# Side-chain choices in a minibinder against a probable bacterial acetyltransferase

An alanine-rich helix offers a binder little to grip: its short side chains make a low, nonpolar surface that must be covered closely to exclude water. This site on a probable bacterial acetyltransferase is built around such a helix, flanked by strands bearing aromatic and acidic side chains and by a glycine-containing loop. All structures and binding outcomes described here are computational predictions, not measurements.

Target sequence: MKANRPMPNIPPFLVPNRIESPRLVLRTFRPDDWPSLHEHYSDAESTRFTFRRALSEGDSWYAMANMVGHWHLRGYGPYAVEEKATGNVLGTVGLWYPKDWPEPEIKWALTRRYWGKGYASEAARAVQAMAKEHLPDVSLISFIHAENAASIALALAVGATFEKEMPFRGATWHIYRHPR

Starting sequence of the 66-residue binder: MPVELNIKNLIKVIFRGGDDEIDEEEAKEYLEELKKNPKYYRIYQQLRRFAKENGMTKEEFKAFVY

The binder meets the site mainly through its third and fourth helices. Each step mutates the parent sequence, meaning the best design so far.

## Step 1: Positions 39 and 64

Lys39 to His changes a helix 3 residue lying against target Phe162 and Glu165, while Phe64 to Lys removes a helix 4 ring from target Trp115, Gly116 and Ala150. The pair is computed to be unfavorable and is dropped.

His39 keeps both contacts and hydrogen-bonds to Glu165, but Lys64 only grazes its neighbors, and binder Val65 loses its backbone hydrogen bond to target Ser121. Lost nonpolar packing may outweigh the new bond.

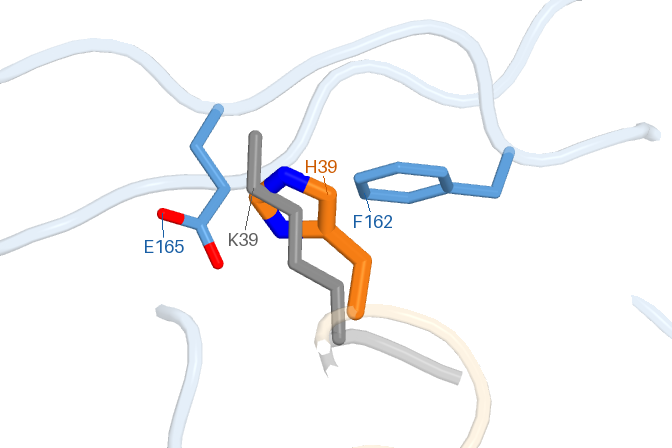
Lys39 to His beside target Phe162 and Glu165, with the old side chain gray, the new one orange and target residues blue. Throughout, dashed lines are the polar contacts of just the one model drawn; some don't hold up in repeat predictions, and the text doesn't count them.

## Step 2: Positions 40 and 63

Tyr40 to Ile replaces a ring resting on target Phe162, and Ala63 to Gln alters a residue whose backbone hydrogen-bonds to that of target Gly118. Computed binding goes down, so the parent sequence stays.

Ile40 still reaches Phe162, whereas Gln63 loses the bond and merely brushes the target loop from Gly116 to Gly118. Either the missing ring or the longer side chain beside the loop could be responsible.

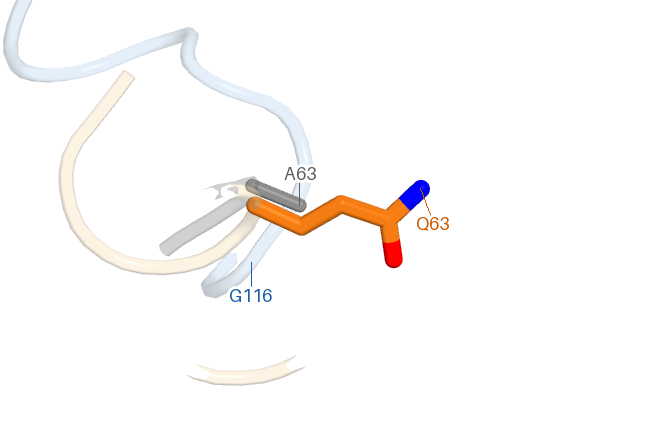
Ala63 to Gln beside target Gly116.

## Step 3: Positions 39, 46 and 65

This step combines Lys39 to Tyr, Gln46 to Phe and Val65 to Leu. Lys39 contacts target Phe162 and Glu165, Gln46 hydrogen-bonds to the backbone of target Ala146, and Val65 covers target Ala153 and Ala157 while bonding to Ser121. The result is a large predicted loss, and none is kept.

The binder can no longer be placed reliably, so contacts cannot show which mutation is at fault.

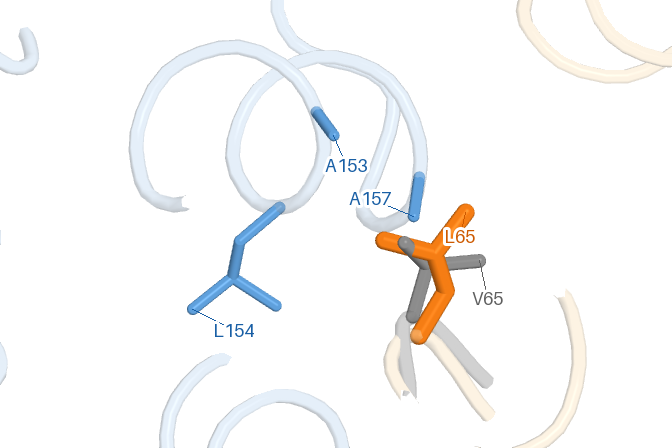
Val65 to Leu with target Ala153, Leu154 and Ala157.

## Step 4: Position 64

Phe64 to Trp enlarges the ring that sits against target Trp115, Gly116 and Ala150. The mutation is predicted to be damaging and is set aside.

Trp64 touches the same three residues, but neighboring Val65 loses its hydrogen bond to target Ser121. The indole probably fits this space less well than a phenyl ring and shifts the end of helix 4.

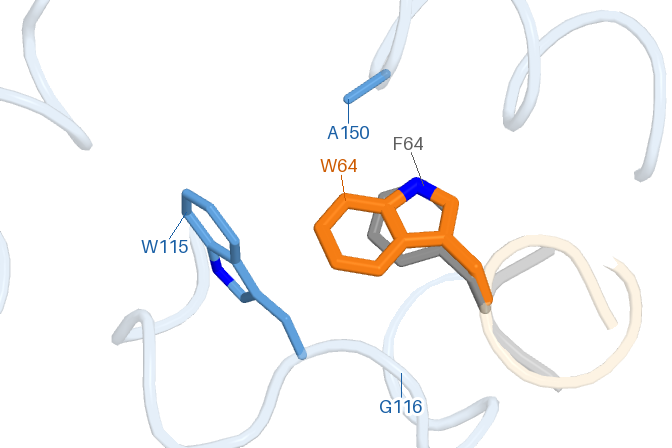
Phe64 to Trp among target Trp115, Gly116 and Ala150.

## Step 5: Position 46

Gln46 to Thr shortens the helix 3 side chain that hydrogen-bonds to the backbone of target Ala146. It brings a large predicted gain, and the variant becomes the parent sequence.

Thr46 nestles against target Glu147 and Ala149, and binder Leu5 now reaches target Leu156. A short, branched residue plausibly sits closer and gives up less freedom than flexible glutamine. The gain comes even though binder Ala63 and Val65 lose their backbone hydrogen bonds, so those bonds alone do not decide the outcome.

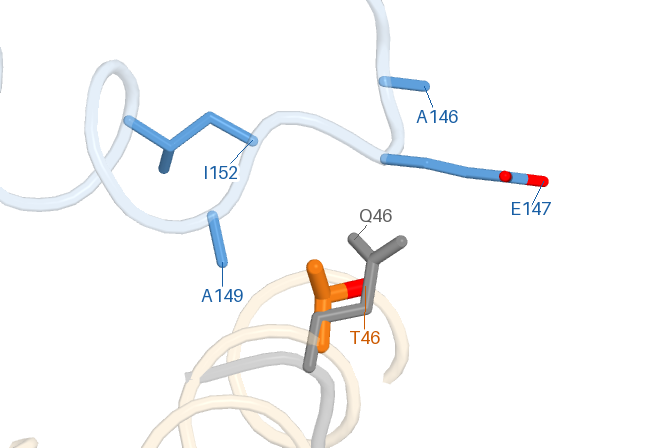
Gln46 to Thr with target Ala146, Glu147, Ala149 and Ile152.

## Step 6: Positions 39 and 50

Lys39 to Ile removes a charge beside target Phe162 and Glu165, and Phe50 to Trp widens the helix 3 ring over target Ala149 and Ala150. Together they are computed to be favorable, and both are carried forward.

Each new residue keeps its predecessor's partners, and the backbone bonds to target Gly118 and Ser121 return. The broad indole may cover the two alanines more fully, although this step does not separate the mutations.

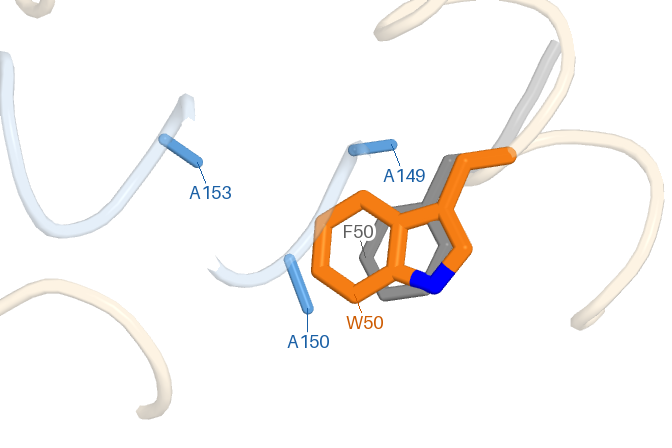
Phe50 to Trp near target Ala149, Ala150 and Ala153.

## Step 7: Position 62

Lys62 to Glu reverses the charge of a helix 4 residue that has no lasting contact with the target. Computed binding is essentially unchanged, and the parent sequence keeps lysine.

Glu62 does not engage the target either, which probably explains the indifference to charge.

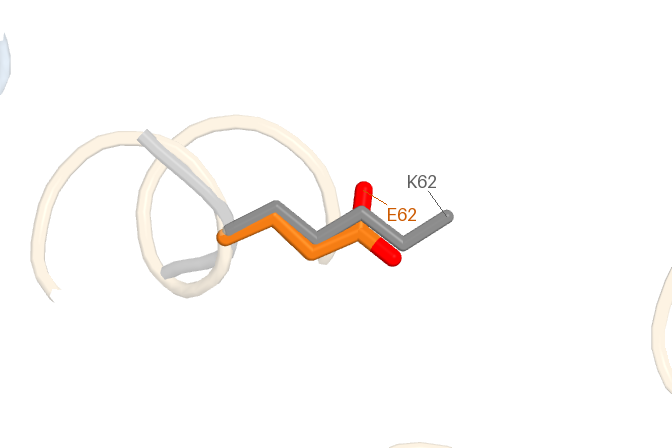
Lys62 to Glu, with no target residue near enough to draw.

## Step 8: Positions 39 and 50

Ile39 to Pro alters the contact with target Phe162 and Glu165, while Trp50 to Phe restores the smaller ring over target Ala149 and Ala150. The combination is expected to hurt and is not adopted.

Phe50 retains both alanines, but Pro39 touches only Phe162. The backbone bonds to target Gly118 and Ser121 disappear, as does the contact of binder Leu5 with target Leu156. Reduced ring coverage, proline's constraint on the helix backbone, or both could account for the loss.

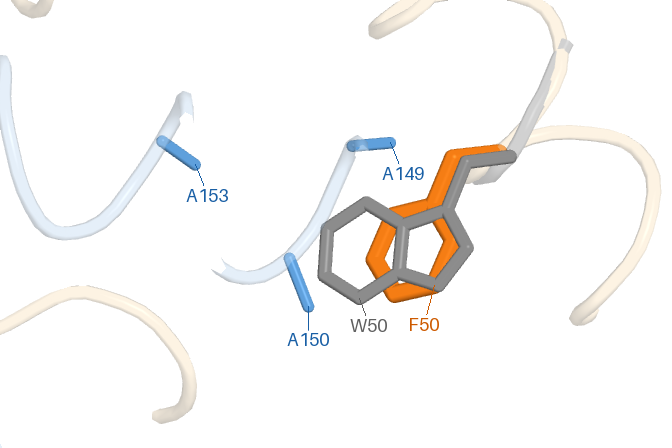
Trp50 to Phe near target Ala149, Ala150 and Ala153.

## Step 9: Positions 18, 47 and 62

Gly18 to Glu, in a loop, and Lys62 to Glu change residues without persistent target contacts, while Leu47 to Val trims a helix 3 side chain touching target Ala149, Ile152 and Ala153. The set is predicted to be advantageous, and all three enter the parent sequence.

Val47 touches only Ile152, neither glutamate engages the target, and binder Tyr66 loses its backbone bond to target Ser121. These contacts do not explain the gain. Since Lys62 to Glu is neutral alone, one or both of the other mutations probably contribute.

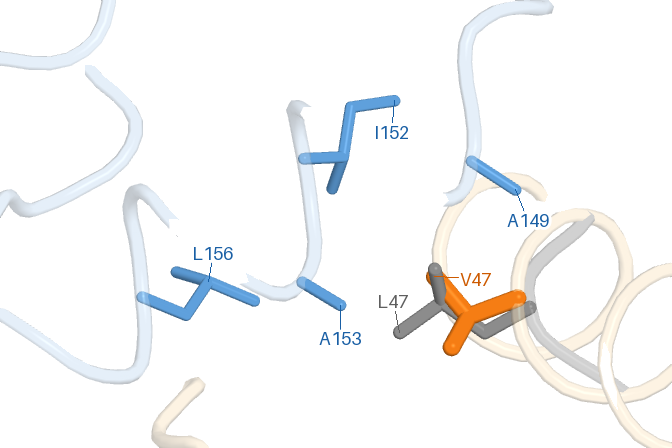
Leu47 to Val with target Ala149, Ile152, Ala153 and Leu156.

## Step 10: Position 63

Ala63 to Ser adds a hydroxyl to a residue that now touches target Gly116 and shares a backbone hydrogen bond with Gly118. It is predicted to be tolerated, without benefit, so alanine stays.

Ser63 preserves both interactions. Serine is presumably small enough to lie against the loop, and the bond needs no side-chain atoms.

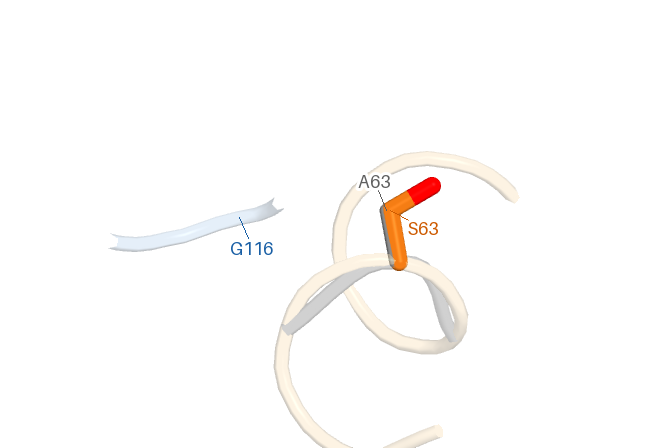
Ala63 to Ser beside target Gly116.

## Step 11: Positions 39, 50 and 66

Ile39 to Lys and Trp50 to Phe restore the starting residues, the first at target Phe162 and Glu165, the second at Ala149 and Ala150. Tyr66 to Gln replaces the terminal residue, which only skims target Gly118, Ser121, Arg125 and Ala157. Computed binding goes down, and the parent sequence stands.

Lys39 and Phe50 keep the same partners, and Gln66 meets Gly118 while its backbone bonds to Ser121 and Arg125. However, binder Val47 leaves target Ile152, and binder Ala63 loses its hold on target Gly116 and Gly118. As in step 8, the smaller ring at position 50 may contribute.

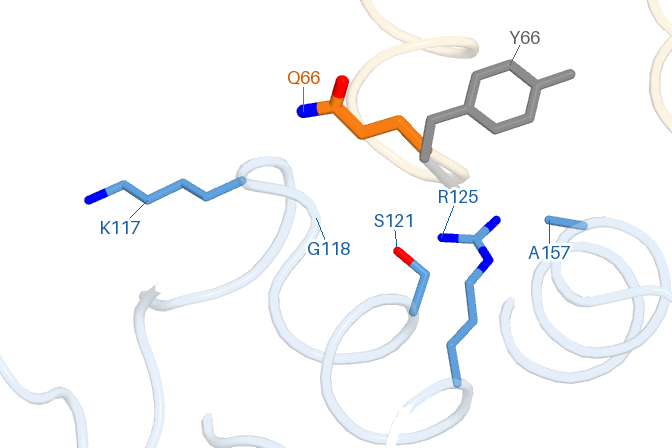
Tyr66 to Gln with target Lys117, Gly118, Ser121, Arg125 and Ala157.

## Step 12: Position 7

Ile7 to Val removes one carbon from a helix 1 side chain covering target Ala153, Leu156 and Ala157. Predicted binding stays about level, and isoleucine is retained.

Val7 holds Leu156 and Ala157 but no longer reaches Ala153, suggesting that this last contact is dispensable.

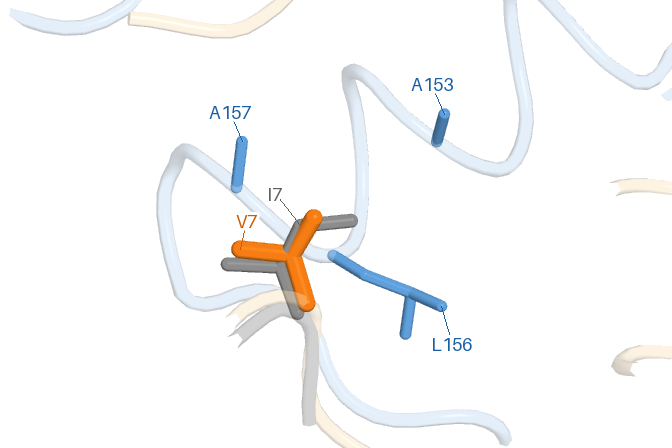
Ile7 to Val facing target Ala153, Leu156 and Ala157.

## Step 13: Position 39

Ile39 to Lys, now alone, returns a charge to the position against target Phe162 and Glu165. The mutation is computed to be neutral, leaving the parent sequence as it is.

Lys39 touches both residues, probably using its hydrocarbon stem much as isoleucine would. By inference, Trp50 is the likelier source of the gain in step 6, and the loss in step 11 points to position 50, position 66 or both.

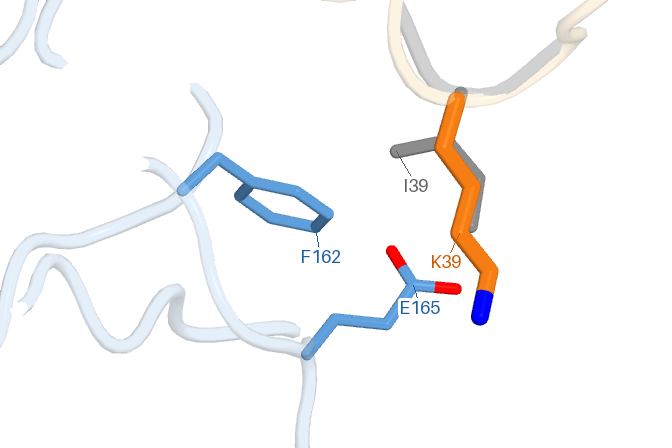
Ile39 to Lys beside target Phe162 and Glu165.

## Step 14: Positions 40 and 65

Tyr40 to Ser takes the ring off target Phe162, and Val65 to Trp enlarges the residue covering target Ala153 and Ala157. The outcome is a predicted loss, and neither is kept.

Ser40 has no stable partner on the target. Trp65 keeps valine's contacts and adds target Leu154 and a backbone bond to Arg125, while binder Phe64 trades target Ala150 for Gly116. Uncovering Phe162 or crowding helix 4 may cost more than these additions provide.

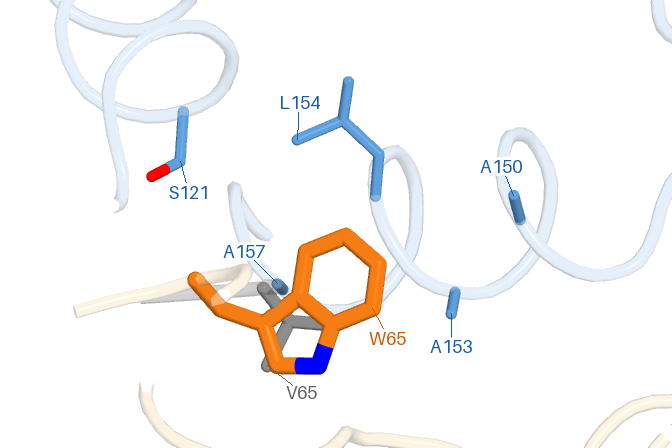
Val65 to Trp with target Ser121, Ala150, Ala153, Leu154 and Ala157.

## Step 15: Positions 39 and 40

Ile39 to Asn and Tyr40 to Lys put strongly polar side chains at two positions lying on target Phe162, the first of which also touches Glu165. The pair is predicted to be severely damaging and is discarded.

Asn39 retains only Phe162, and Lys40 makes no sustained target contact. Loss of nonpolar cover around Phe162 is a plausible cause, consistent with the decline of every variant lacking Tyr40, although that position is never mutated alone.

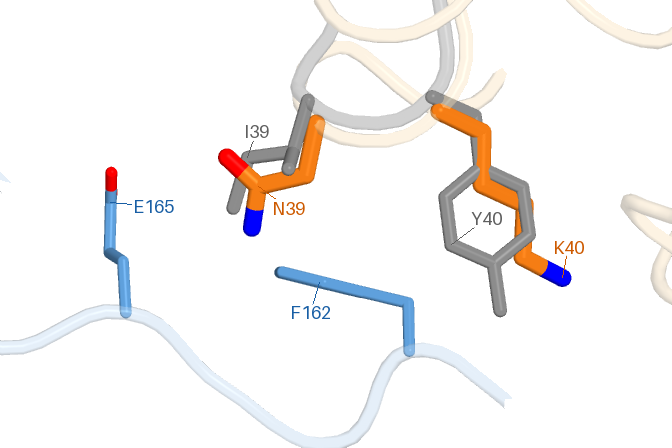
Ile39 to Asn and Tyr40 to Lys beside target Phe162 and Glu165.

## What the target asks of a binder

The best design overall comes from step 9: MPVELNIKNLIKVIFRGEDDEIDEEEAKEYLEELKKNPIYYRIYQTVRRWAKENGMTKEEFEAFVY

It carries Gly18 to Glu, Lys39 to Ile, Gln46 to Thr, Leu47 to Val, Phe50 to Trp and Lys62 to Glu. Its predicted binding is far better than that of the start, and its confidently modelled interface includes a salt bridge between binder Arg42 and target Glu165.

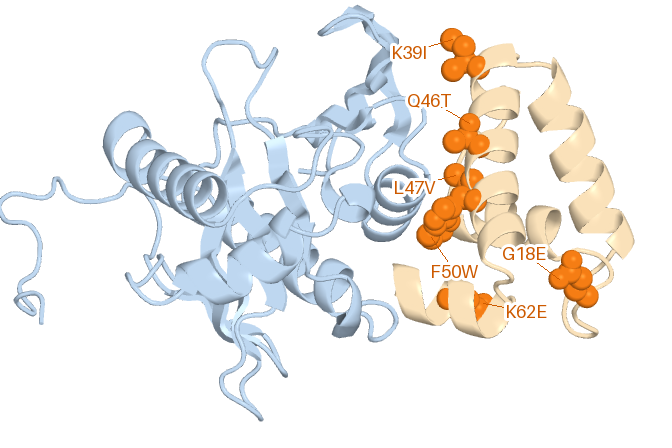
The final complex, with the target pale blue, the binder pale orange and side chains that differ from the start as orange spheres.

The predictions favor closely fitted, mostly nonpolar packing along the target helix. The clearest preference is for compact threonine at binder position 46, against target Glu147 and Ala149. Tryptophan at 50, over target Ala149 and Ala150, and valine at 47, against Ile152, are supported only in combination with other mutations. Isoleucine or valine serves at position 7.

Around target Phe162, the favored designs keep an aromatic residue at binder position 40, alongside the unvaried Ile43, with either isoleucine or lysine at 39. In helix 4 they have a small residue at 63, phenylalanine at 64 and valine at 65, while position 62 accepts either charge. The predictions argue against tryptophan at 64 and, less certainly because the mutations come in groups, against lysine at 64, glutamine at 63, larger residues at 65, proline at 39 and removal of the ring at 40.